# Mutational analysis of a nanobody designed against a Chloroflexota cupin

The target is a cupin from an unclassified member of the Chloroflexota, possibly a single domain of the protein.

Target sequence: MGSIVMRDFSRPDDVYEFVHGRSLVVRVSEAEEVWRSELEPGWNWDEDLEPYAEGATSCPMTHREYVVSGQIRYLTDEGTEVVGAPGDFLFISPGHRAWVVGDETCVLIDW

Starting nanobody, numbered sequentially along the chain: EVQLVESGGGLVQAGGSLRLSCVASGITLPLFAMAWYRQPPGNERDWVATILLRMLFYADSVKGRFTVSRDNAKNTLYLQMNSLEPEDTATYYCWDARRKIWGQGTLVTVSS

A model of the two together, with the target as the first chain:
């Protein structure tokens, strides 16, 4: 027997608010969740996250990420830099920083 | 009023494990950025681990031995401590970095 779980980000399980945006979380099982981040112009690691990261200079997570709208720039600790734009799928290893580029809100889906 | 209450401390032999809990009460927003600190006897409070959104950060001295986690449904922060060493002896404090609130602490004593 297969099953289908359908979720809607208008009814999130958690909402985390930053200075320059928010992230919405929906859970599809106890082990599976999907994030929708709505990151406003000016969002960046140094202002929105680093104050809480206890001196950490980069994100330690792996991301599987789809860019819905806007643009986001990633820089890895090793110096690789890319700009994600609508329609791009990004697989990003630990050790990176990011910031929204341009004057549009960047919307990302991460799983 | 917002409060953080730690529990789960105690006496344990070196090599042992403990799981600490920190229950947040009086909050209306999910736990965004939470950390564990520890204060060894006669020393200053040192950072141990942070959970920020789903990002996990650890002090070098605890990497691979300690795991921080969170259950927002229970407003609870956890610290799983494995392979404990006498140098881990300290009072452990929960810290809410966004609200800038400390818990009261729970004592962990690791005997050799």
């Amino acid at each position: 027997m297969g099953s289908i779980v359908m979720r809607d980000f208008s009814r999130p399980d958690d909402v985390y608010e930053f200075v320059h945006g928010r992230s919405l979380v929906v859970r599809v099982s106890e082990a599976e969740e999907v994030w929708r981040s709505e990151l406003e112009p000016g969002w960046n690691w140094d202002e929105d996250l680093e104050p809480y990261a206890e001196g950490a200079t980069s994100c330690p997570m792996t991301h599987r990420e789809y860019v819905v709208s806007g643009q986001i720039r990633y820089l890895t600790d090793e110096g690789t830099e890319v700009v994600g734009a609508p329609g791009d799928f990004l697989f990003i290893s630990p050790g990176h920083r990011a910031w929204v580029v341009g004057d549009e809100t960047c919307v990302l889906i991460d799983w | 009023e917002v409060q953080l209450v730690e529990s789960g401390g105690g006496l344990v032999q070196a090599g042992g494990s403990l799981r600490l809990s920190c229950v947040a009460s009086g909050i209306t927003l999910p736990l965004f950025a939470m950390a564990w600190y520890r204060q060894p006897p006669g020393n200053e409070r040192d950072w141990v681990a942070t959970i920020l959104l789903r990002m996990l950060f650890y002090a070098d001295s605890v990497k691979g031995r300690f795991t921080v986690s969170r259950d927002n449904a229970k407003n609870t922060l956890y610290l799983q401590m494995n392979s404990l060493e006498p140098e881990d002896t300290a009072t452990y404090y929960c810290w809410d970095a966004r609200r800038k609130i400390w818990g009261q602490g729970t004592l962990v004593t690791v005997s050799s």

All structures and effects described here come from a structural model and are plausible predictions, untested by experiment.

## 1. Arg54Pro

Arg54Pro causes the modelled interface to deteriorate severely relative to the starting design, which serves as the reference. The binder's Arg54, in CDR2, lies against target Trp35 and Met61. With proline, the model cannot place the nanobody reliably, so no new contacts can be described. Proline removes a long, charged side chain and constrains the backbone, and either change could be responsible.

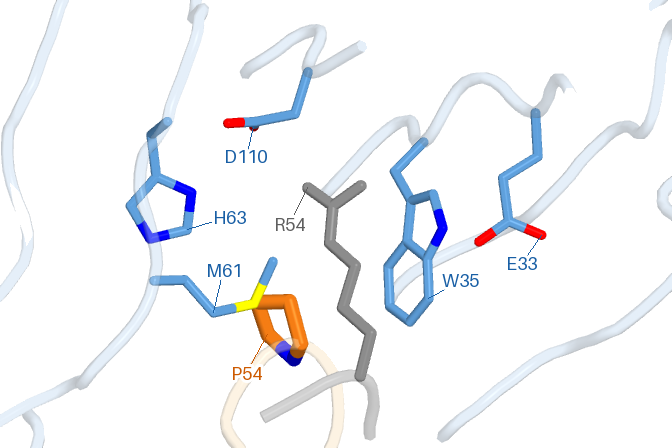
Arg54Pro, laid onto the earlier design's pose near target Trp35 and Met61, with the old side chain in gray, the new one in orange and target residues in blue. In every panel, a dashed line is a polar contact in that particular model; the text follows the consensus of the predictions, so the two can differ.

## 2. Arg54Ile

With Arg54Ile, predicted binding is greatly reduced. Again there is no trustworthy pose to compare with the arginine's packing on target Trp35 and Met61. Isoleucine retains the backbone amide hydrogen, so proline's peculiar backbone cannot explain both results. The site may need the reach or charge of arginine, which stays in the reference.

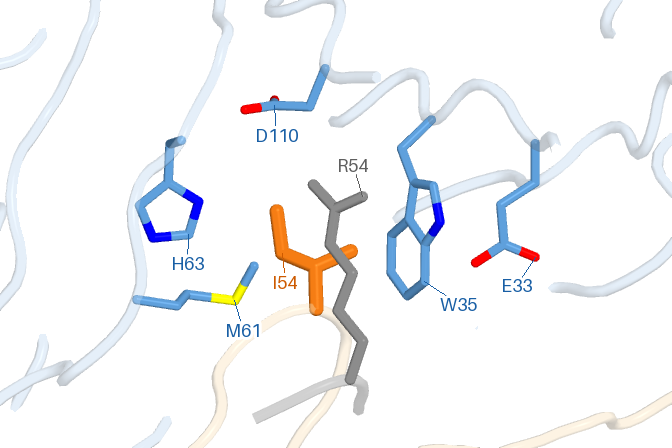
Arg54Ile beside target Glu33, Trp35, Met61, His63 and Asp110.

## 3. Arg98Gln

The Arg98Gln variant is expected to be a stronger binder and becomes the reference. In CDR3, Arg98 forms a hydrogen bond to the backbone of target Glu17, whereas glutamine only grazes target Glu17 and Tyr52. Meanwhile, the binder's framework engages the target strand more fully: Arg70 rests on Tyr16, and Asn72 contacts and hydrogen-bonds to Asp14. The benefit may therefore be indirect, with the shorter side chain allowing the nanobody to settle differently.

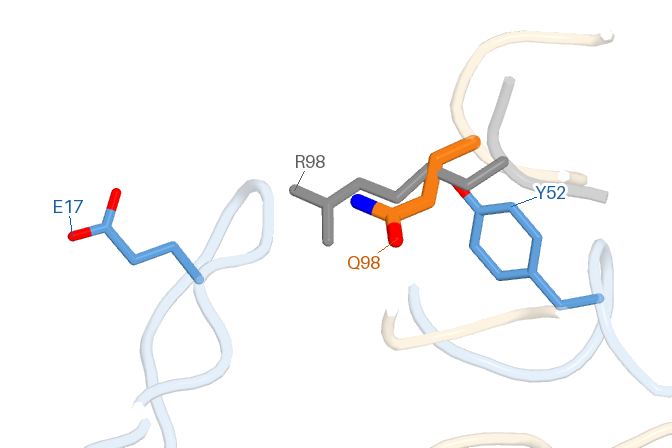
Arg98Gln with target Glu17 and Tyr52.

## 4. Pro30Trp

Pro30Trp leaves predicted binding essentially unchanged, and the reference is retained. The binder's Pro30, in CDR1, touches target Tyr16. Tryptophan extends along target Asp14, Val15 and Tyr16, with hydrogen bonds to the Asp14 side chain and Asp13 backbone, while its own backbone pairs with Val15. Elsewhere, target Glu54 exchanges its hydrogen bond with binder Tyr37 for bonds with Trp47 and Thr50, and binder Met55 leaves target Leu49. The richer local contacts bring no net advantage.

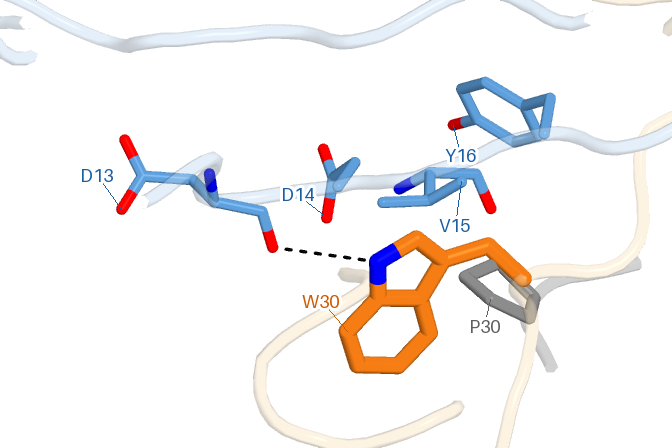
Pro30Trp alongside target residues Asp13 to Tyr16.

## 5. Leu29Asn

The modelled interface improves with Leu29Asn, which is carried forward. Leucine at this CDR1 position lies against target Glu17, a hydrocarbon beside an acidic residue. Asparagine hydrogen-bonds to Glu17 and packs against target Val15, so its amide is probably the better chemical match. Further away, binder Thr50 replaces Tyr37 as the hydrogen-bonding partner of target Glu54, and binder Met55 loses touch with target Leu49.

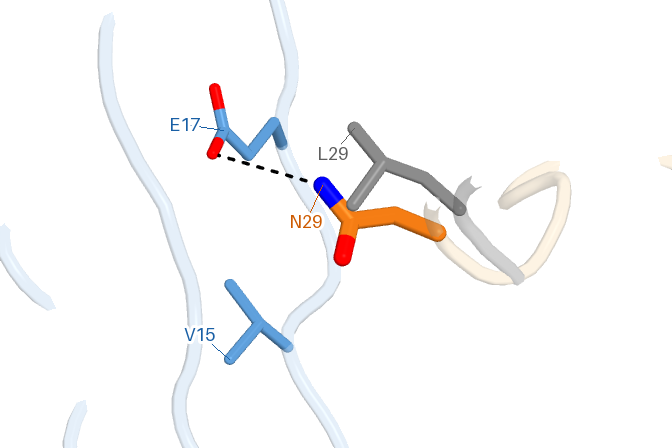
Leu29Asn with target Val15 and Glu17.

## 6. Arg54Leu

Arg54Leu is expected to give a weaker binder and is not kept. Leucine meets the same target residues as arginine, Trp35 and Met61, so the packing partners do not explain the difference. Target Glu33 and Asp110 lie nearby, and arginine's positive charge may complement them even without a direct salt bridge. Proline and isoleucine also lack that charge.

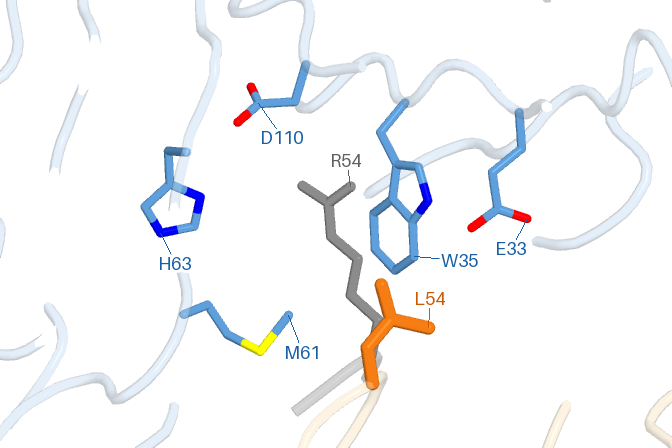
Arg54Leu near target Glu33, Trp35, Met61, His63 and Asp110.

## 7. Arg54Tyr + Phe57Ile

Combining Arg54Tyr + Phe57Ile, both in CDR2, reduces predicted binding, and neither mutation is adopted. The tyrosine keeps target Trp35 but trades Met61 for His63, to which it hydrogen-bonds. The isoleucine covers target Ala53, Ala56 and Pro60, as phenylalanine does. The hydrogen bonds from binder Asn29 to target Glu17 and from binder Thr50 to target Glu54 disappear. The loss cannot be assigned to either mutation alone.

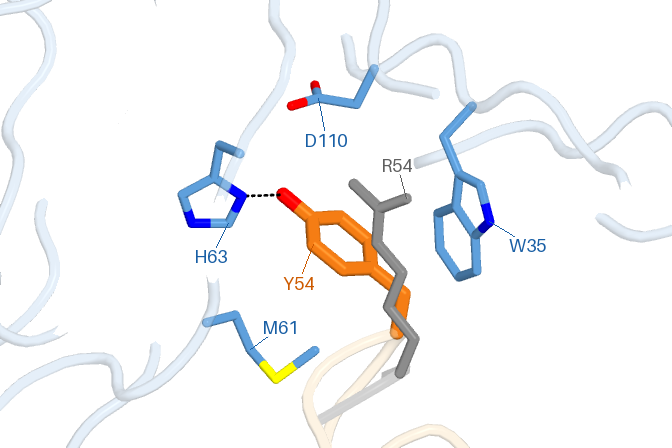
Arg54Tyr, from the double variant, with target Trp35, Met61, His63 and Asp110.

## 8. Arg54Phe

Under Arg54Phe the modelled interface deteriorates, so the reference stands. The ring contacts target Trp35, His63 and Asp110 but gives up Met61. Binder Asn29 and Thr50 again lose their hydrogen bonds, although Tyr37 regains its bond to target Glu54. A nonpolar ring beside an aspartate is probably a poor substitute for a cation, consistent with the other uncharged replacements here.

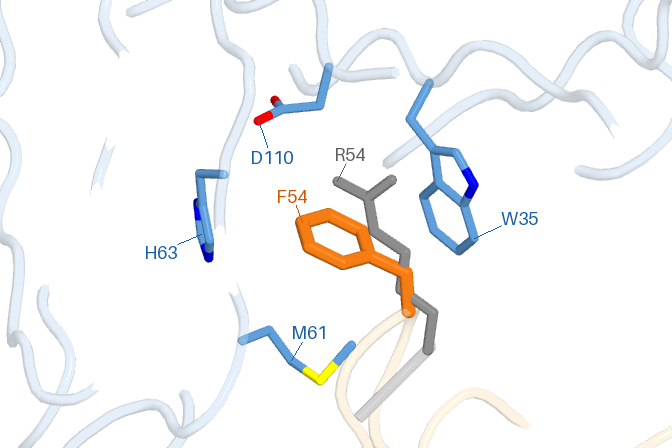
Arg54Phe among target Trp35, Met61, His63 and Asp110.

## 9. Pro30Ile

Predicted binding is about the same with Pro30Ile, and the mutation is not retained. Isoleucine preserves the contact with target Tyr16 and adds Asp14. However, binder Asn29 no longer hydrogen-bonds to target Glu17, and the bond to target Glu54 passes from binder Thr50 to Tyr37. As with tryptophan, greater coverage of the strand yields no overall gain.

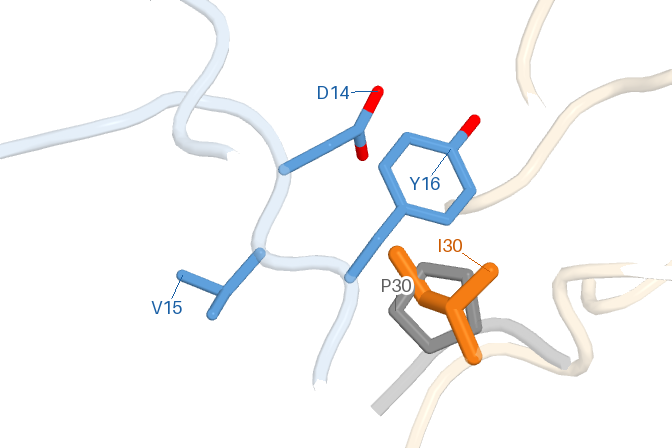
Pro30Ile beside target Asp14, Val15 and Tyr16.

## 10. Met55Tyr

The Met55Tyr variant is expected to bind more weakly and is set aside. Methionine reaches from CDR2 to target Trp45, Cys59, Pro60 and Met61, a largely hydrophobic site between a helix and a loop. Tyrosine keeps Cys59 and Met61 but exchanges Trp45 and Pro60 for Leu49 and His63. The hydrogen bonds of binder Asn29 and Thr50 are also lost. A flexible thioether probably follows this surface better than a rigid ring.

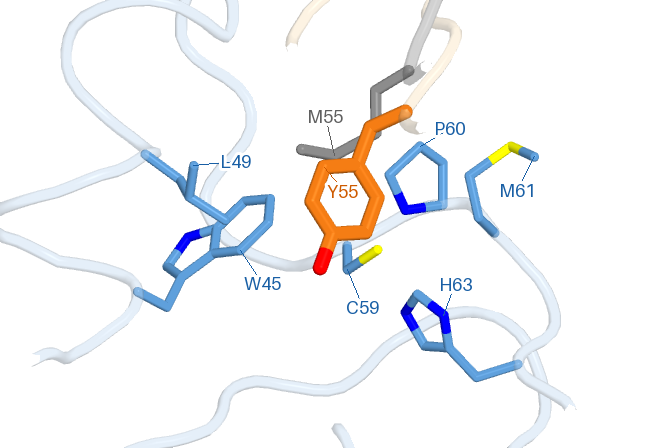
Met55Tyr with target Trp45, Leu49, Cys59, Pro60, Met61 and His63.

## 11. Phe57Val

Phe57Val reduces predicted binding, leaving the reference as it is. The binder's phenylalanine spans Ala53, Ala56 and Pro60 of a target loop, whereas valine reaches only Ala56. Binder Thr50 disengages from target Glu54, and binder Asn29 loses its bond to target Glu17. The broad ring seems to suit this loop, although the earlier isoleucine kept the same partners in a variant also predicted to be weaker, so reach may not be the whole explanation.

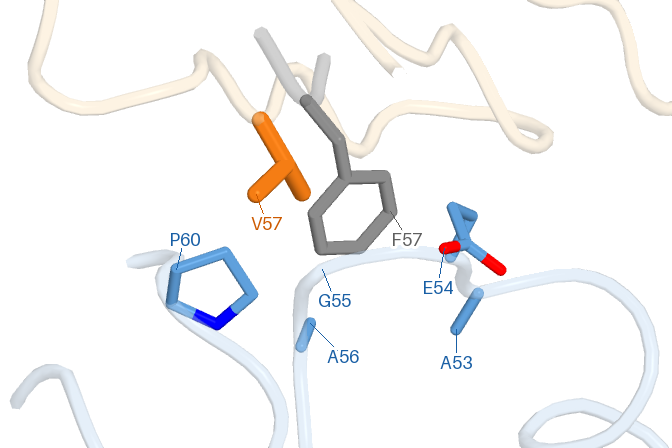
Phe57Val against target residues Ala53 to Ala56 and Pro60.

## 12. Pro30Phe

With Pro30Phe, the modelled interface deteriorates and proline is retained. Phenylalanine adds target Asp14 to the existing Tyr16 contact, and nothing changes elsewhere. Isoleucine has the same partners without a penalty, and the larger tryptophan is tolerated, so neither contacts nor size explain this result.

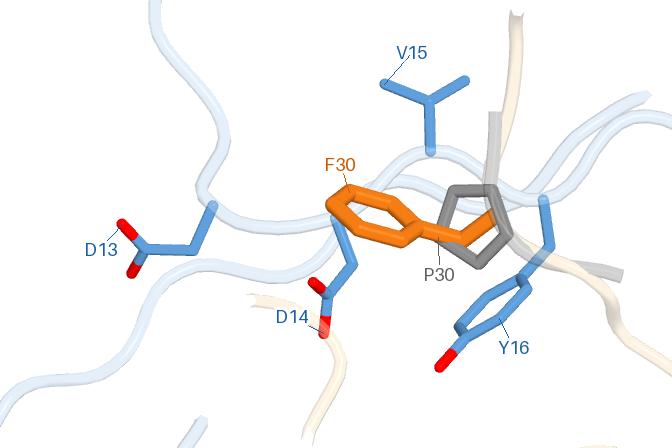
Pro30Phe alongside target residues Asp13 to Tyr16.

## 13. Leu52Phe + Phe57Leu

Leu52Phe + Phe57Leu is expected to produce a much weaker binder and is discarded. In CDR2, Leu52 sits against target Leu49, Tyr52 and Ala53, and its replacement loses Ala53. At binder position 57, leucine keeps Ala53 but loses Ala56 and Pro60. Binder Asn29, Thr50 and Asn72 also lose hydrogen bonds to target Glu17, Glu54 and Asp14, respectively. Swapping the side chains may disturb the seating of the whole nanobody, but their separate effects are unresolved.

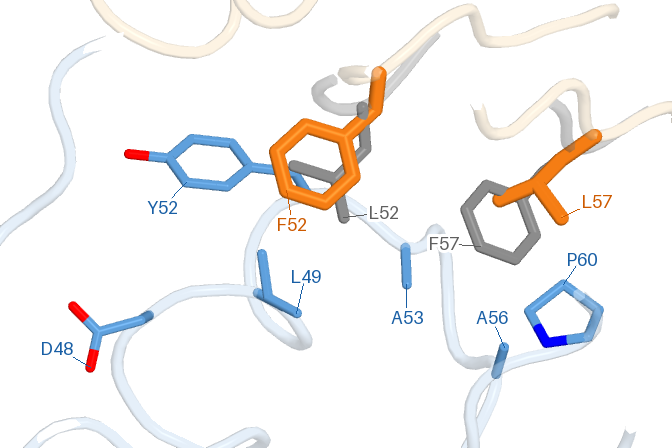
Leu52Phe + Phe57Leu with target Asp48, Leu49, Tyr52, Ala53, Ala56 and Pro60.

## 14. Thr50Leu

Predicted binding is reduced by Thr50Leu, which is not carried forward. The threonine, in CDR2, hydrogen-bonds to target Glu54. Leucine touches target Ala53 and Glu54 but has no hydroxyl to offer the carboxylate. Binder Tyr37 takes over the hydrogen bond, while binder Phe57 loses contact with target Ala53. A small polar residue appears to suit this position better than added hydrophobic bulk.

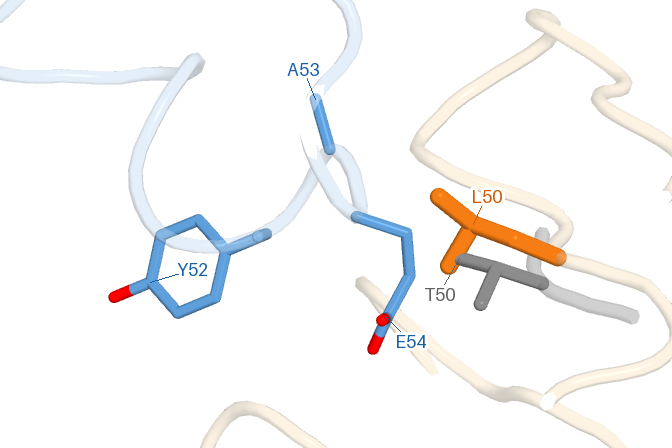
Thr50Leu beside target Tyr52, Ala53 and Glu54.

## 15. Pro30Ala

Pro30Ala improves the modelled interface and defines a new reference. Alanine keeps the contact with target Tyr16 and adds a main-chain hydrogen bond with target Val15. Removing proline frees a backbone amide, which may help CDR1 lie along the strand. Tryptophan forms such a bond without a net gain, however, so the benefit may also depend on keeping the side chain small.

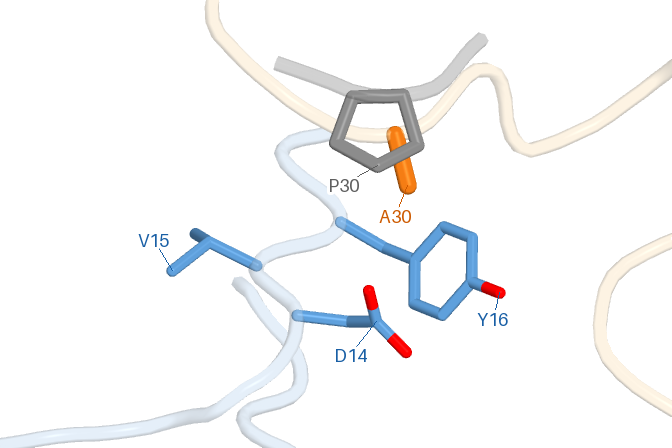
Pro30Ala with target Asp14, Val15 and Tyr16.

## 16. Leu31Pro + Ala97Lys

The double variant Leu31Pro + Ala97Lys is expected to be a stronger binder, and both mutations enter the reference. Position 31 of CDR1 only brushes target Tyr16, before and after. In CDR3, lysine preserves alanine's contact with target Tyr52 and adds a salt bridge to target Glu54. Binder Arg70 gains a hydrogen bond to target Tyr16, and Gln98 gains one to the backbone of target Glu17, while binder Ala30 loses its main-chain bond. The salt bridge is an attractive explanation, but proline could also shape CDR1, and neither mutation is tested alone.

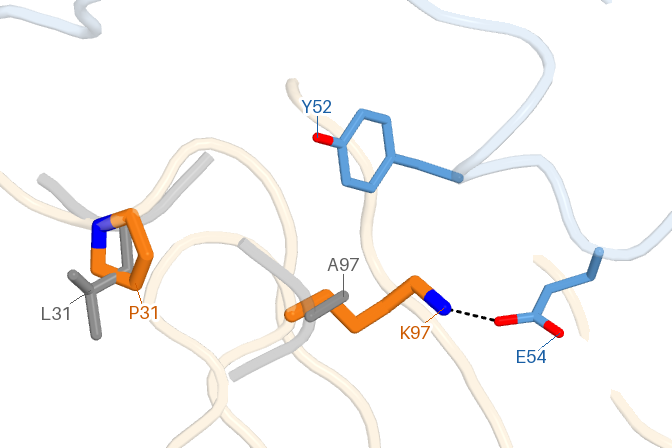
Ala97Lys and Leu31Pro, shown with target Tyr52 and Glu54.

## 17. Ala33Lys

Ala33Lys sharply reduces predicted binding, so alanine remains. This CDR1 residue rests on target Tyr52. Lysine keeps that contact, hydrogen-bonds to the Tyr52 backbone and forms a salt bridge with target Glu54. However, binder Lys97 loses its own bridge to Glu54, and binder Gln98 loses its bond to target Glu17. The lysines probably compete for the same carboxylate, and the longer side chain may crowd a site that suits a methyl group.

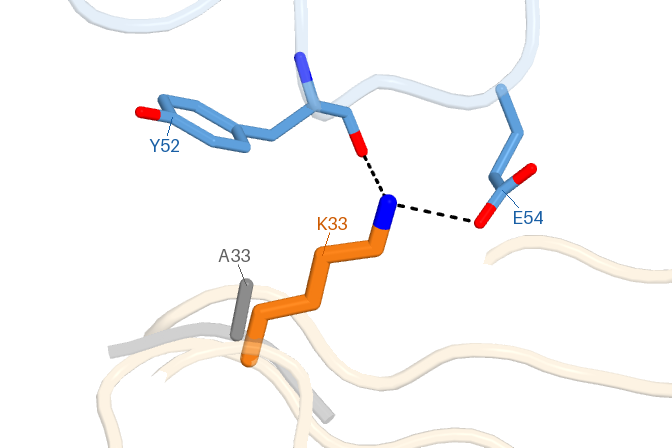
Ala33Lys next to target Tyr52 and Glu54.

## 18. Ala30Ser

Ala30Ser leaves predicted binding effectively unchanged, and the reference keeps alanine. Both residues contact target Tyr16, and the serine hydroxyl makes no new hydrogen bond to the target. The two small side chains appear interchangeable here.

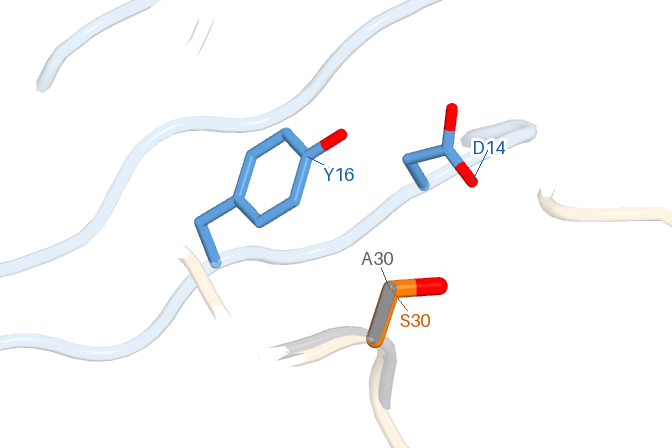
Ala30Ser with target Asp14 and Tyr16.

## The resulting design and the preferences of the target

The best design is variant 16, which carries Leu29Asn + Pro30Ala + Leu31Pro + Ala97Lys + Arg98Gln. Its interface is modelled with confidence, and its predicted binding is greatly improved over the start.

Final sequence: EVQLVESGGGLVQAGGSLRLSCVASGITNAPFAMAWYRQPPGNERDWVATILLRMLFYADSVKGRFTVSRDNAKNTLYLQMNSLEPEDTATYYCWDKQRKIWGQGTLVTVSS

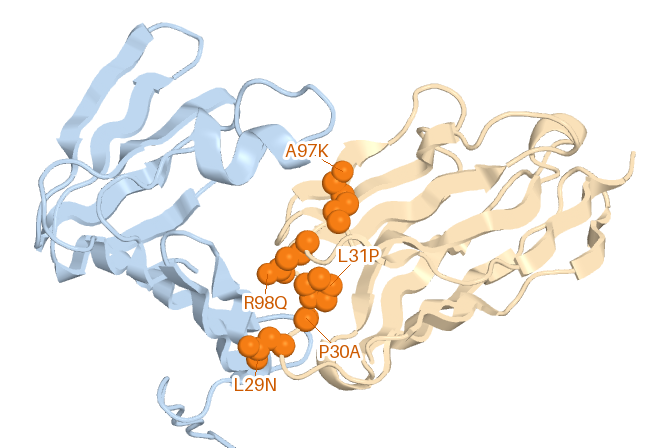
The final complex, with the target in pale blue, the binder in pale orange and the side chains that differ from the start as orange spheres.

The predictions favor keeping the original CDR2 against the target's hydrophobic surface. This means flexible methionine at binder position 55 for target Trp45, Pro60 and Met61, phenylalanine at 57 for the loop around Ala53 and Pro60, and arginine at 54 over Trp35 and Met61. Binder Leu52 adds packing on target Tyr52 and Ala53. Binder Phe32 and Leu53, neither of which is varied, cover target Tyr16 and Phe18.

Along the target strand from Asp14 to Glu17, the model prefers polar or small residues: asparagine at binder position 29, alanine or serine at 30, and glutamine at 98, supported by framework Arg70 and Asn72. Target Glu54 is best served by hydrogen-bond donors at binder positions 47 and 50 and a lysine at 97, the last assessed only together with Pro31.

The predictions disfavor uncharged replacements for binder Arg54, especially proline and isoleucine, as well as tyrosine at 55, smaller aliphatic residues at 57, leucine at 50 and a competing lysine at 33. Bulk at position 30 brings no advantage, and added contacts offer little when they displace those already present.